Sequence edits to a minibinder for B9 domain-containing protein 2

The target is B9 domain-containing protein 2 from Crustacea, possibly a single domain of it.

Target sequence: MAEVHVIGQVTGGEGFTDASIFCKWSLQLGGGWRVVEGLSEGQTQADKSQSGEKVTWSHPIDLHLSTRGIQGWPRLLIQVYRQDDFGRIDLCGYGVLHIPSRPGHHTVTCPTWRPTGTLTEELRRAFLGGGPQLLSAEFMHSALERYRLHTVPSGVVHLELGILLRNFEKHGIMY

Starting binder sequence: QSYSDQVEEFFKMVVKLFEDPGYKEIASKLLLDFFKEMGDDATEDELSEFMFENFYGLYMELLQ

Folding the sequences together gives this model.
């Protein structure tokens, strides 16, 4: 079994809004991967920048993973939310971070995005017209191409990740 | 990685799920259940959040 250690933090965010901002993250692994130790998901505290642009979380990540191979390499799903003074929570953006595969320290930035399109209406019409069995790959591809044109960039999430690899020589990976 | 790479990965993920008959059935049922629960008031943000949260795990299984 090959092993990966991921030690670092979700450092903060930039470019979201003048509000209390927090981040949720979750680890996504291919079928040959297993969490040996550590939390595979988390949520930062909310932070409101005095400058109105940057937030700081310093939220720790400490993961020990094992795998049979490199297929399905780990990713972090990132979701950023804003919380107002009345406790209402709104989405700011989504992103996916591919965990670095090179050993050492990495300072990484995960860009985020959100939809502005009409995908919900297109899917609802498909269900009304014939139900979920009409959701062919061709239909979804066409609907998603139109939806892609109606997305906007959001802010970015900054992370610091230390990567340690063990026993990857058996899979032809040199480090 | 650019914002367009992030968006492209999301759409590739969804398309790949719907190309596989087994995962298509699972993903379609998840969407049906979402619309039954949310009704006519489902927003684009709610749908995209649901897809992001529920489809990436399936996609990672597909990639194995």
């Amino acid at each position: 079994m090959a092993e990966v250690h991921v030690i670092g933090q979700v450092t903060g965010g930039e470019g979201f809004t003048d509000a209390s901002i927090f981040c949720k993250w979750s680890l996504q692994l291919g079928g040959g991967w297993r969490v040996v130790e550590g939390l595979s998901e988390g949520q930062t505290q909310a932070d409101k920048s005095q400058s109105g642009e940057k937030v700081t979380w310093s939220h720790p990540i400490d993961l020990h993973l094992s795998t049979r191979g490199i297929q399905g390499w780990p990713r972090l799903l990132i979701q950023v939310y804003r919380q107002d003074d009345f406790g209402r929570i709104d989405l700011c953006g989504y992103g996916v971070l591919h965990i670095p595969s090179r050993p050492g320290h990495h300072t990484v930035t995960c860009p985020t995005w959100r939809p502005t399109g009409t995908l919900t209406e297109e899917l609802r019409r498909a269900f009304l017209g014939g139900g979920p069995q009409l959701l062919s790959a061709e239909f979804m591809h066409s609907a998603l191409e139109r939806y892609r044109l109606h997305t906007v960039p959001s802010g970015v999430v900054h992370l610091e990740l230390g990567i340690l690899l063990r026993n990857f020589e058996k899979h032809g990976i040199m480090y | 990685q650019s914002y367009s790479d992030q968006v492209e990965e999301f759409f590739k993920m969804v398309v790949k799920l719907f190309e596989d008959p087994g995962y298509k059935e699972i993903a379609s049922k998840l969407l049906l259940d979402f619309f039954k629960e949310m009704g006519d008031d489902a927003t684009e943000d709610e749908l995209s959040e649901f897809m992001f949260e529920n489809f990436y795990g399936l996609y990672m299984e597909l990639l194995q």

Every structure and outcome here is a computed prediction, not a laboratory measurement.

The first candidate makes the edit F10K in the binder's first helix, where F10 rests against the target's W113. In predicted binding, it is a step backward from the template, the best design so far. No reliable pose emerges, but a charged lysine is probably a poor substitute for a ring beside tryptophan.

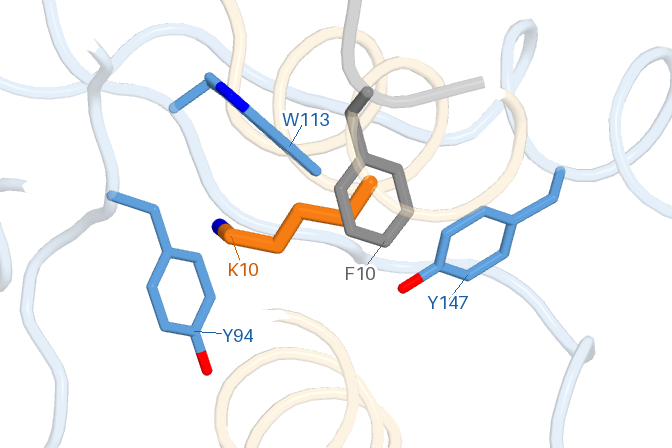
F10K laid onto the template's pose near Y94, W113 and Y147, with the old side chain gray, the new one orange and target residues blue. Here and below, any dashes link polar atoms that lie close in one sampled model; the description keeps to bonds found in a majority of the models.

The next candidate combines Q6F, M51Q and Y59W. Q6 lies against the target's G95, V96 and W113 and hydrogen-bonds to the V96 backbone; M51 touches L119, and Y59 grazes R75. The set counts as a predicted loss, and its placement is uncertain. Phenylalanine cannot make glutamine's hydrogen bond, which is one possible cause.

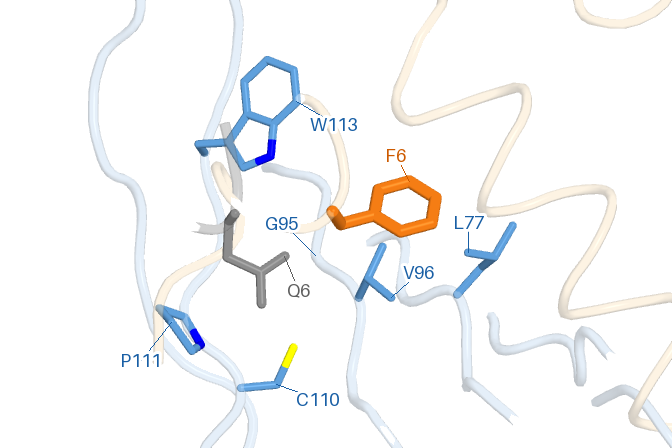
Q6F laid onto the template's pose near the target's G95, V96 and W113.

K24Y and D40I alter peripheral residues: K24 in the second helix brushes the target's L135 and S136, and D40 in a loop brushes R124. With both in place, the binder is predicted to underperform the template. No dependable pose results, and such faint original contacts do not explain the loss.

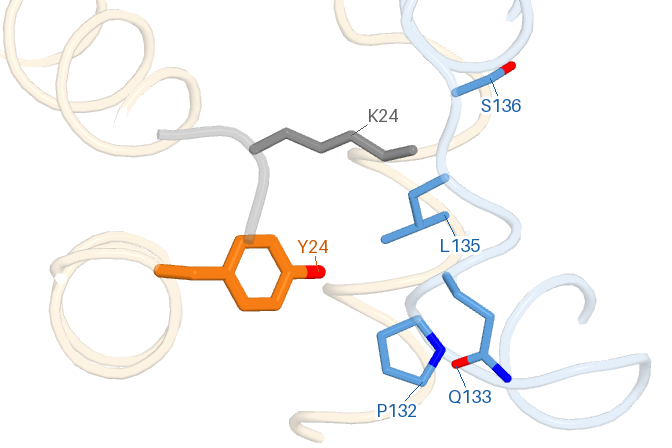
K24Y laid onto the template's pose near the target's L135 and S136.

L32N, F35Y and E49I come next. L32 touches the target's P132, F35 covers T120, L123, R124 and F127, and E49 hydrogen-bonds to Y81 and Y94. This sequence is modelled to bind about as tightly as the template, which is retained. N32 meets F127, Y35 hydrogen-bonds to the T120 backbone, and I49 lies against Y81 and L91 without glutamate's bonds. Gains and losses may cancel.

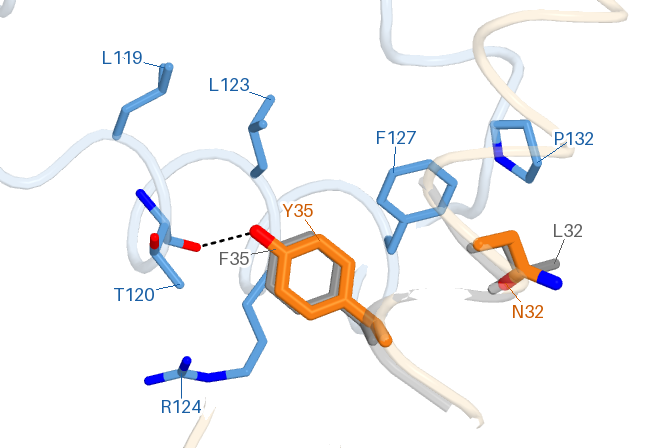
F35Y and L32N beside the target's T120, L123, F127 and P132.

M60P and Q64T change the binder's C-terminal end, where M60 nestles among the target's Q28, L29, G30, G72 and R75, and Q64 touches G31. Should the binder carry them, its affinity is expected to fall. The pose is unresolved, but proline plausibly disrupts the third helix while removing methionine's reach.

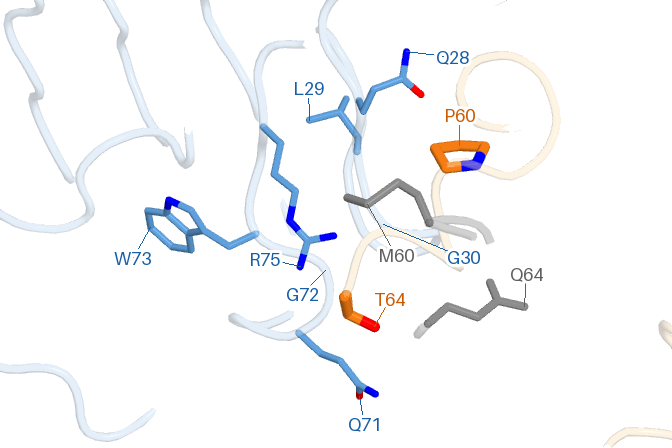
M60P and Q64T laid onto the template's pose near the target's Q28, G30 and R75.

Another candidate carries F10Q, V14A and Q64E, at residues touching the target's W113, L144 and G31, respectively. In predicted binding, it falls behind the template. It cannot be placed reliably, though this second loss involving F10 is consistent with a need for hydrophobic bulk on the first helix.

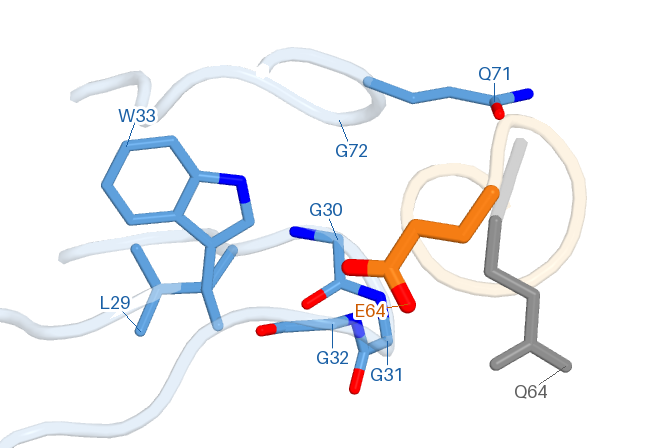
Q64E laid onto the template's pose near the target's G30, G31 and G32.

S2E, F18Y and E19K follow. F18 sits against the target's L135, A137 and M140, while S2 and E19 only skim P111 and A137. The prediction makes this set a loser for binding, with no trustworthy pose. A hydroxyl may suit the nonpolar surroundings of F18 poorly, although the charge changes could also contribute.

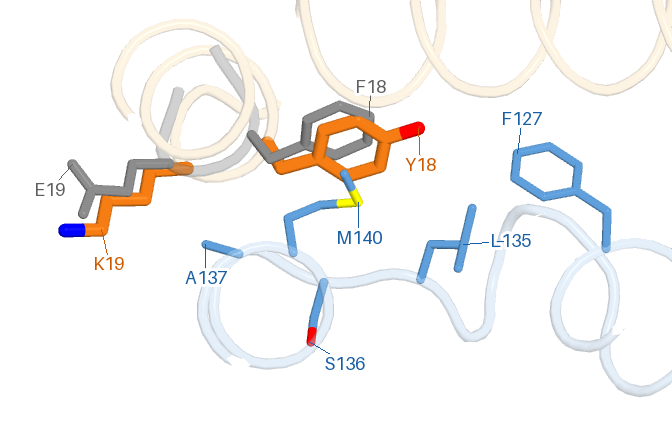
F18Y and E19K near the target's L135, A137 and M140.

S28N edits a serine in the second helix that scarcely reaches the target's F127 and L135. With it in place, the binder is predicted to outperform the template. N28 contacts L134 and L135 and hydrogen-bonds to the L135 backbone, so the longer amide apparently spans a gap that serine cannot. The edit joins the template.

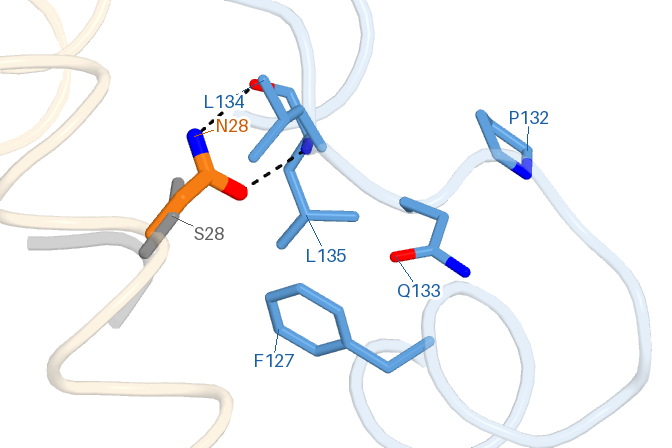
S28N beside the target's F127, L134 and L135.

E44Q, F52L and L63F all lie in the third helix. E44 hydrogen-bonds to the target's L119 and T120, F52 covers L77, Q79, Y94 and V96, and the L63 backbone bonds to Q71. Modelled binding is essentially unchanged, and the template stays. Q44 preserves the hydrogen bonds, suggesting that they do not require a charge. L52 retains only L77 and Y94, while F63 touches G72 and makes a backbone bond with G31, perhaps compensating.

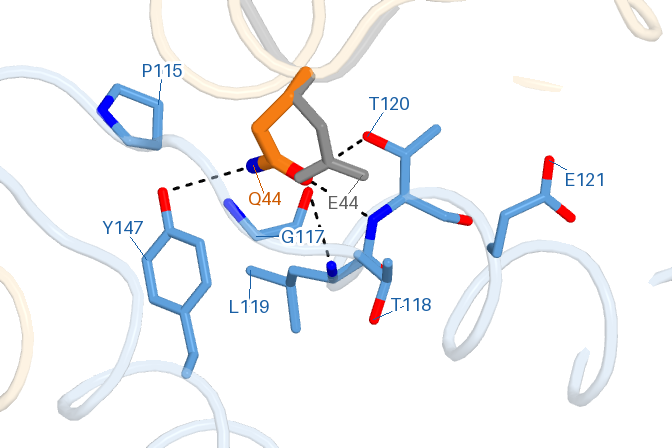
E44Q beside the target's P115, L119, T120 and Y147.

V7N, K24T and Q64N are tried together. V7 rests on the target's W113 and T151, K24 grazes L135, and Q64 hydrogen-bonds to the G31 backbone. With these edits, affinity is expected to drop. No firm pose is available; a polar residue against W113 or a shorter reach toward G31 could be responsible.

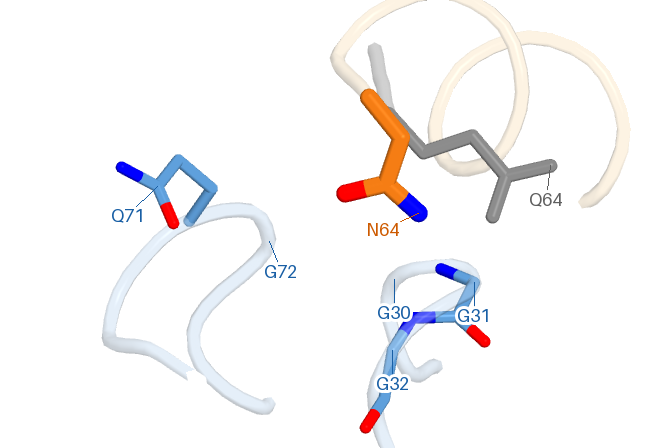
Q64N near the target's G30, G31 and G32.

F18L, L31F and E53Q affect all three helices. F18 meets the target's L135, A137 and M140, L31 meets L123 and F127, and E53 hydrogen-bonds to Q79. In predicted binding, this is a large step backward, and the arrangement is uncertain. Shrinking one hydrophobic residue while enlarging another may spoil the fit, but no edit is isolated.

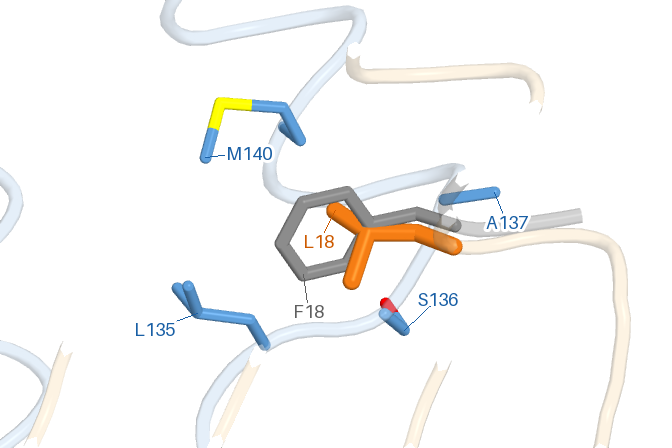
F18L near the target's L135, A137 and M140.

Y56F removes the hydroxyl from a third-helix ring lying against the target's Q28, L77 and V96. The edit rates as a predicted loss. F56 keeps those contacts and also touches R75, so the contacts do not explain the result.

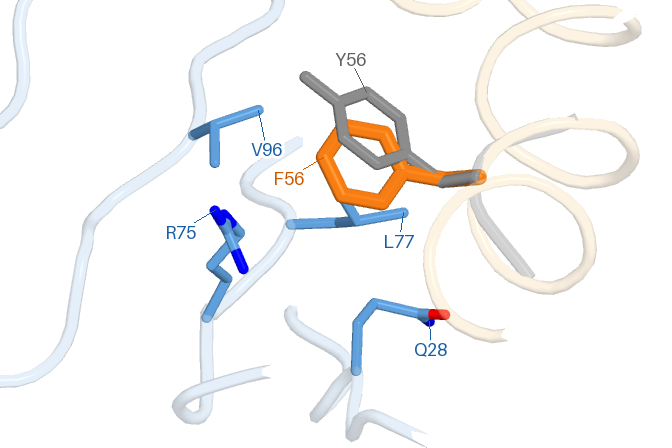
Y56F beside the target's Q28, R75, L77 and V96.

The next candidate combines F11M, D45N and S48V. F11 touches the target's L144, Y147 and R148, D45 forms a salt bridge with R114, and S48 hydrogen-bonds to Y94 beside P115. This binder is predicted to surpass the template and replaces it. M11 retains L144 and R148, N45 gives up the salt bridge, and V48 contacts Y94, W113 and P115. Valine plausibly suits this ring-lined patch better than serine, although the credit belongs to the set.

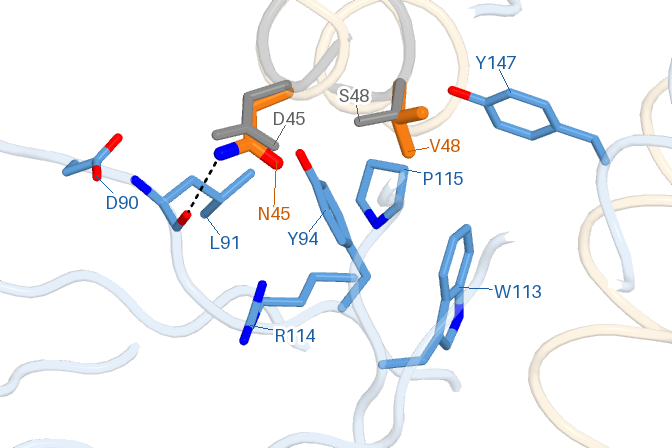
S48V and D45N beside the target's Y94, W113, R114 and P115.

V15I and L63E change a first-helix residue touching the target's H141 and a third-helix residue just within reach of R75. The resulting sequence is modelled to bind more tightly, and both edits are kept. I15 extends to L144, E63 forms a salt bridge with R75, and the binder's E8 pairs with R148. Fuller packing and complementary charges may both help.

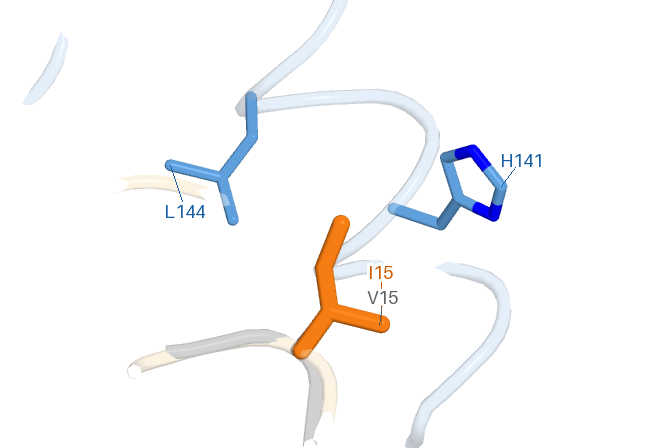
V15I beside the target's H141 and L144.

V48W and Y59W put tryptophans where V48 meets the target's Y94, W113 and P115 and where Y59 skims R75. Should the binder carry both, its affinity is expected to fall sharply. W48 adds L119 and W59 leans on R75, but the binder's E9 loses its packing against V96 and H98, and the salt bridge from E8 disappears. The extra bulk may displace the first helix.

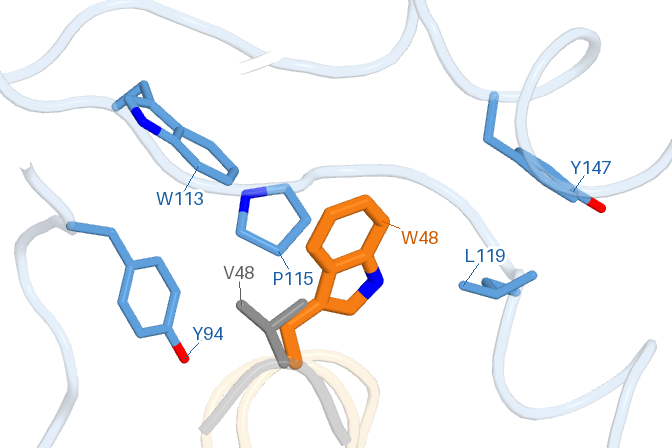
V48W beside the target's Y94, W113, P115 and L119.

Q6S, E9Y and F52M all face the target's strands. Q6 hydrogen-bonds to the V96 backbone, E9 pairs with R75 and bonds to H98, and F52 covers L77, Y94 and W113. Predicted binding is far poorer than the template's. S6 loses its backbone bond, Y9 replaces the salt bridge with a hydrogen bond and abandons H98, and M52 keeps only Y94. Several central anchors weaken together, which probably accounts for the size of the loss.

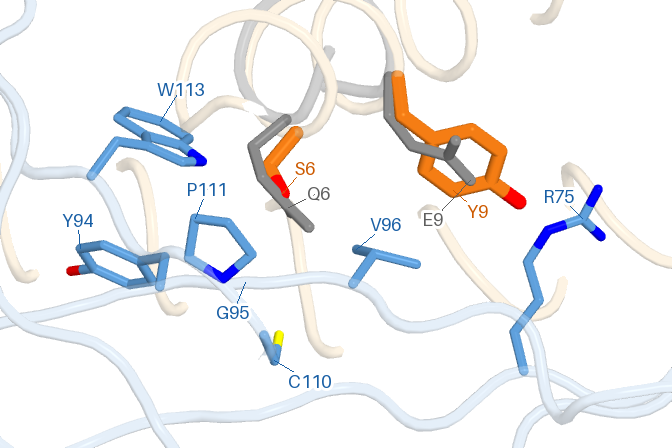
Q6S and E9Y beside the target's R75, V96 and W113.

K36E, E49Q and Q64S come next. K36 has no persistent partner, E49 hydrogen-bonds to the target's Y81, and Q64 bonds to the G31 and G32 backbone. The set is a predicted winner and enters the template. E36 remains unengaged, Q49 keeps the Y81 bond and adds L91, and S64 touches G30 while still bonding to G31. A neutral amide may sit more comfortably beside L91, but these modest changes identify no single cause.

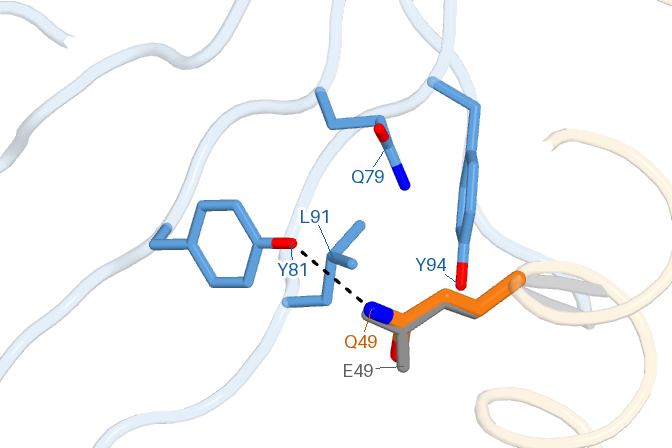
E49Q beside the target's Y81, L91 and Y94.

Another candidate joins K12D and L30M, at positions without lasting target contacts, to Y56F, whose tyrosine now hydrogen-bonds to the target's R75. The binder is predicted to match the template, which is retained. D12 and M30 stay unengaged, and F56 loses R75, while the binder's E8 regains its salt bridge with R148. Since Y56F alone was unfavorable earlier, either its cost depends on context or other changes offset it.

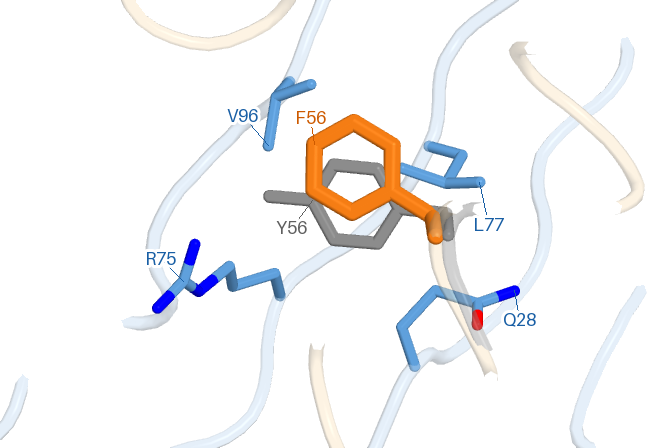
Y56F beside the target's Q28, R75, L77 and V96.

E53Q, G57S and M60E lie along the third helix. E53 and G57 graze the target's Q79 and Q28, respectively, and M60 occupies its site among Q28, L29, G30, G72 and R75. This sequence is modelled to bind much more loosely. Q53 hydrogen-bonds to Q79, S57 remains marginal, and E60 bonds to the G30 backbone and pairs with R75, while the binder's Y56 loses its R75 bond. Burying a charge in methionine's place may cost more than these bonds repay, although E53Q also appeared in an earlier large loss.

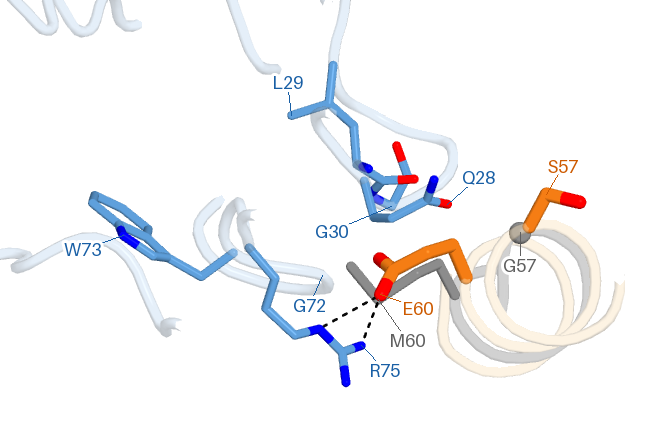
M60E and G57S beside the target's Q28, L29, G30 and R75.

The best design overall carries F11M, V15I, S28N, K36E, D45N, S48V, E49Q, L63E and Q64S. It is predicted to bind far better than the starting design, with a confidently modelled interface.

Final binder sequence: QSYSDQVEEFMKMVIKLFEDPGYKEIANKLLLDFFEEMGDDATENELVQFMFENFYGLYMELES

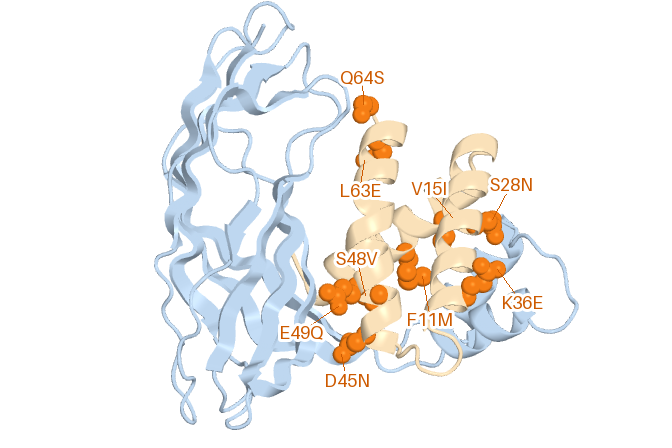
The whole final complex, with the target pale blue, the binder pale orange and side chains that differ from the start as orange spheres.

Against this target, the predictions favor a hydrophobic core. The binder's V7, F10, V48 and F52 gather around the target's W113, while M11, V14, I15 and F18 follow the helix from A137 to L144. The binder's L31 and F35 meet F127, and Y56 and M60 cover the region near Q28 and R75. Position 48 appears to suit a compact nonpolar side chain, position 56 a tyrosine, and position 60 a long uncharged one.

Around this core, the predictions favor polar groups that reach specific target partners: Q6, N28, E44 and S64 for backbone atoms, Q49 for Y81, and E9 and E63 for R75. They disfavor lysine at position 10 and, less certainly because the edits came in groups, replacing Q6 or F18, placing proline or glutamate at 60, and introducing tryptophans at 48 and 59 together. Additional contacts alone do not ensure better predicted binding; the favored designs add them while leaving the central anchors in place.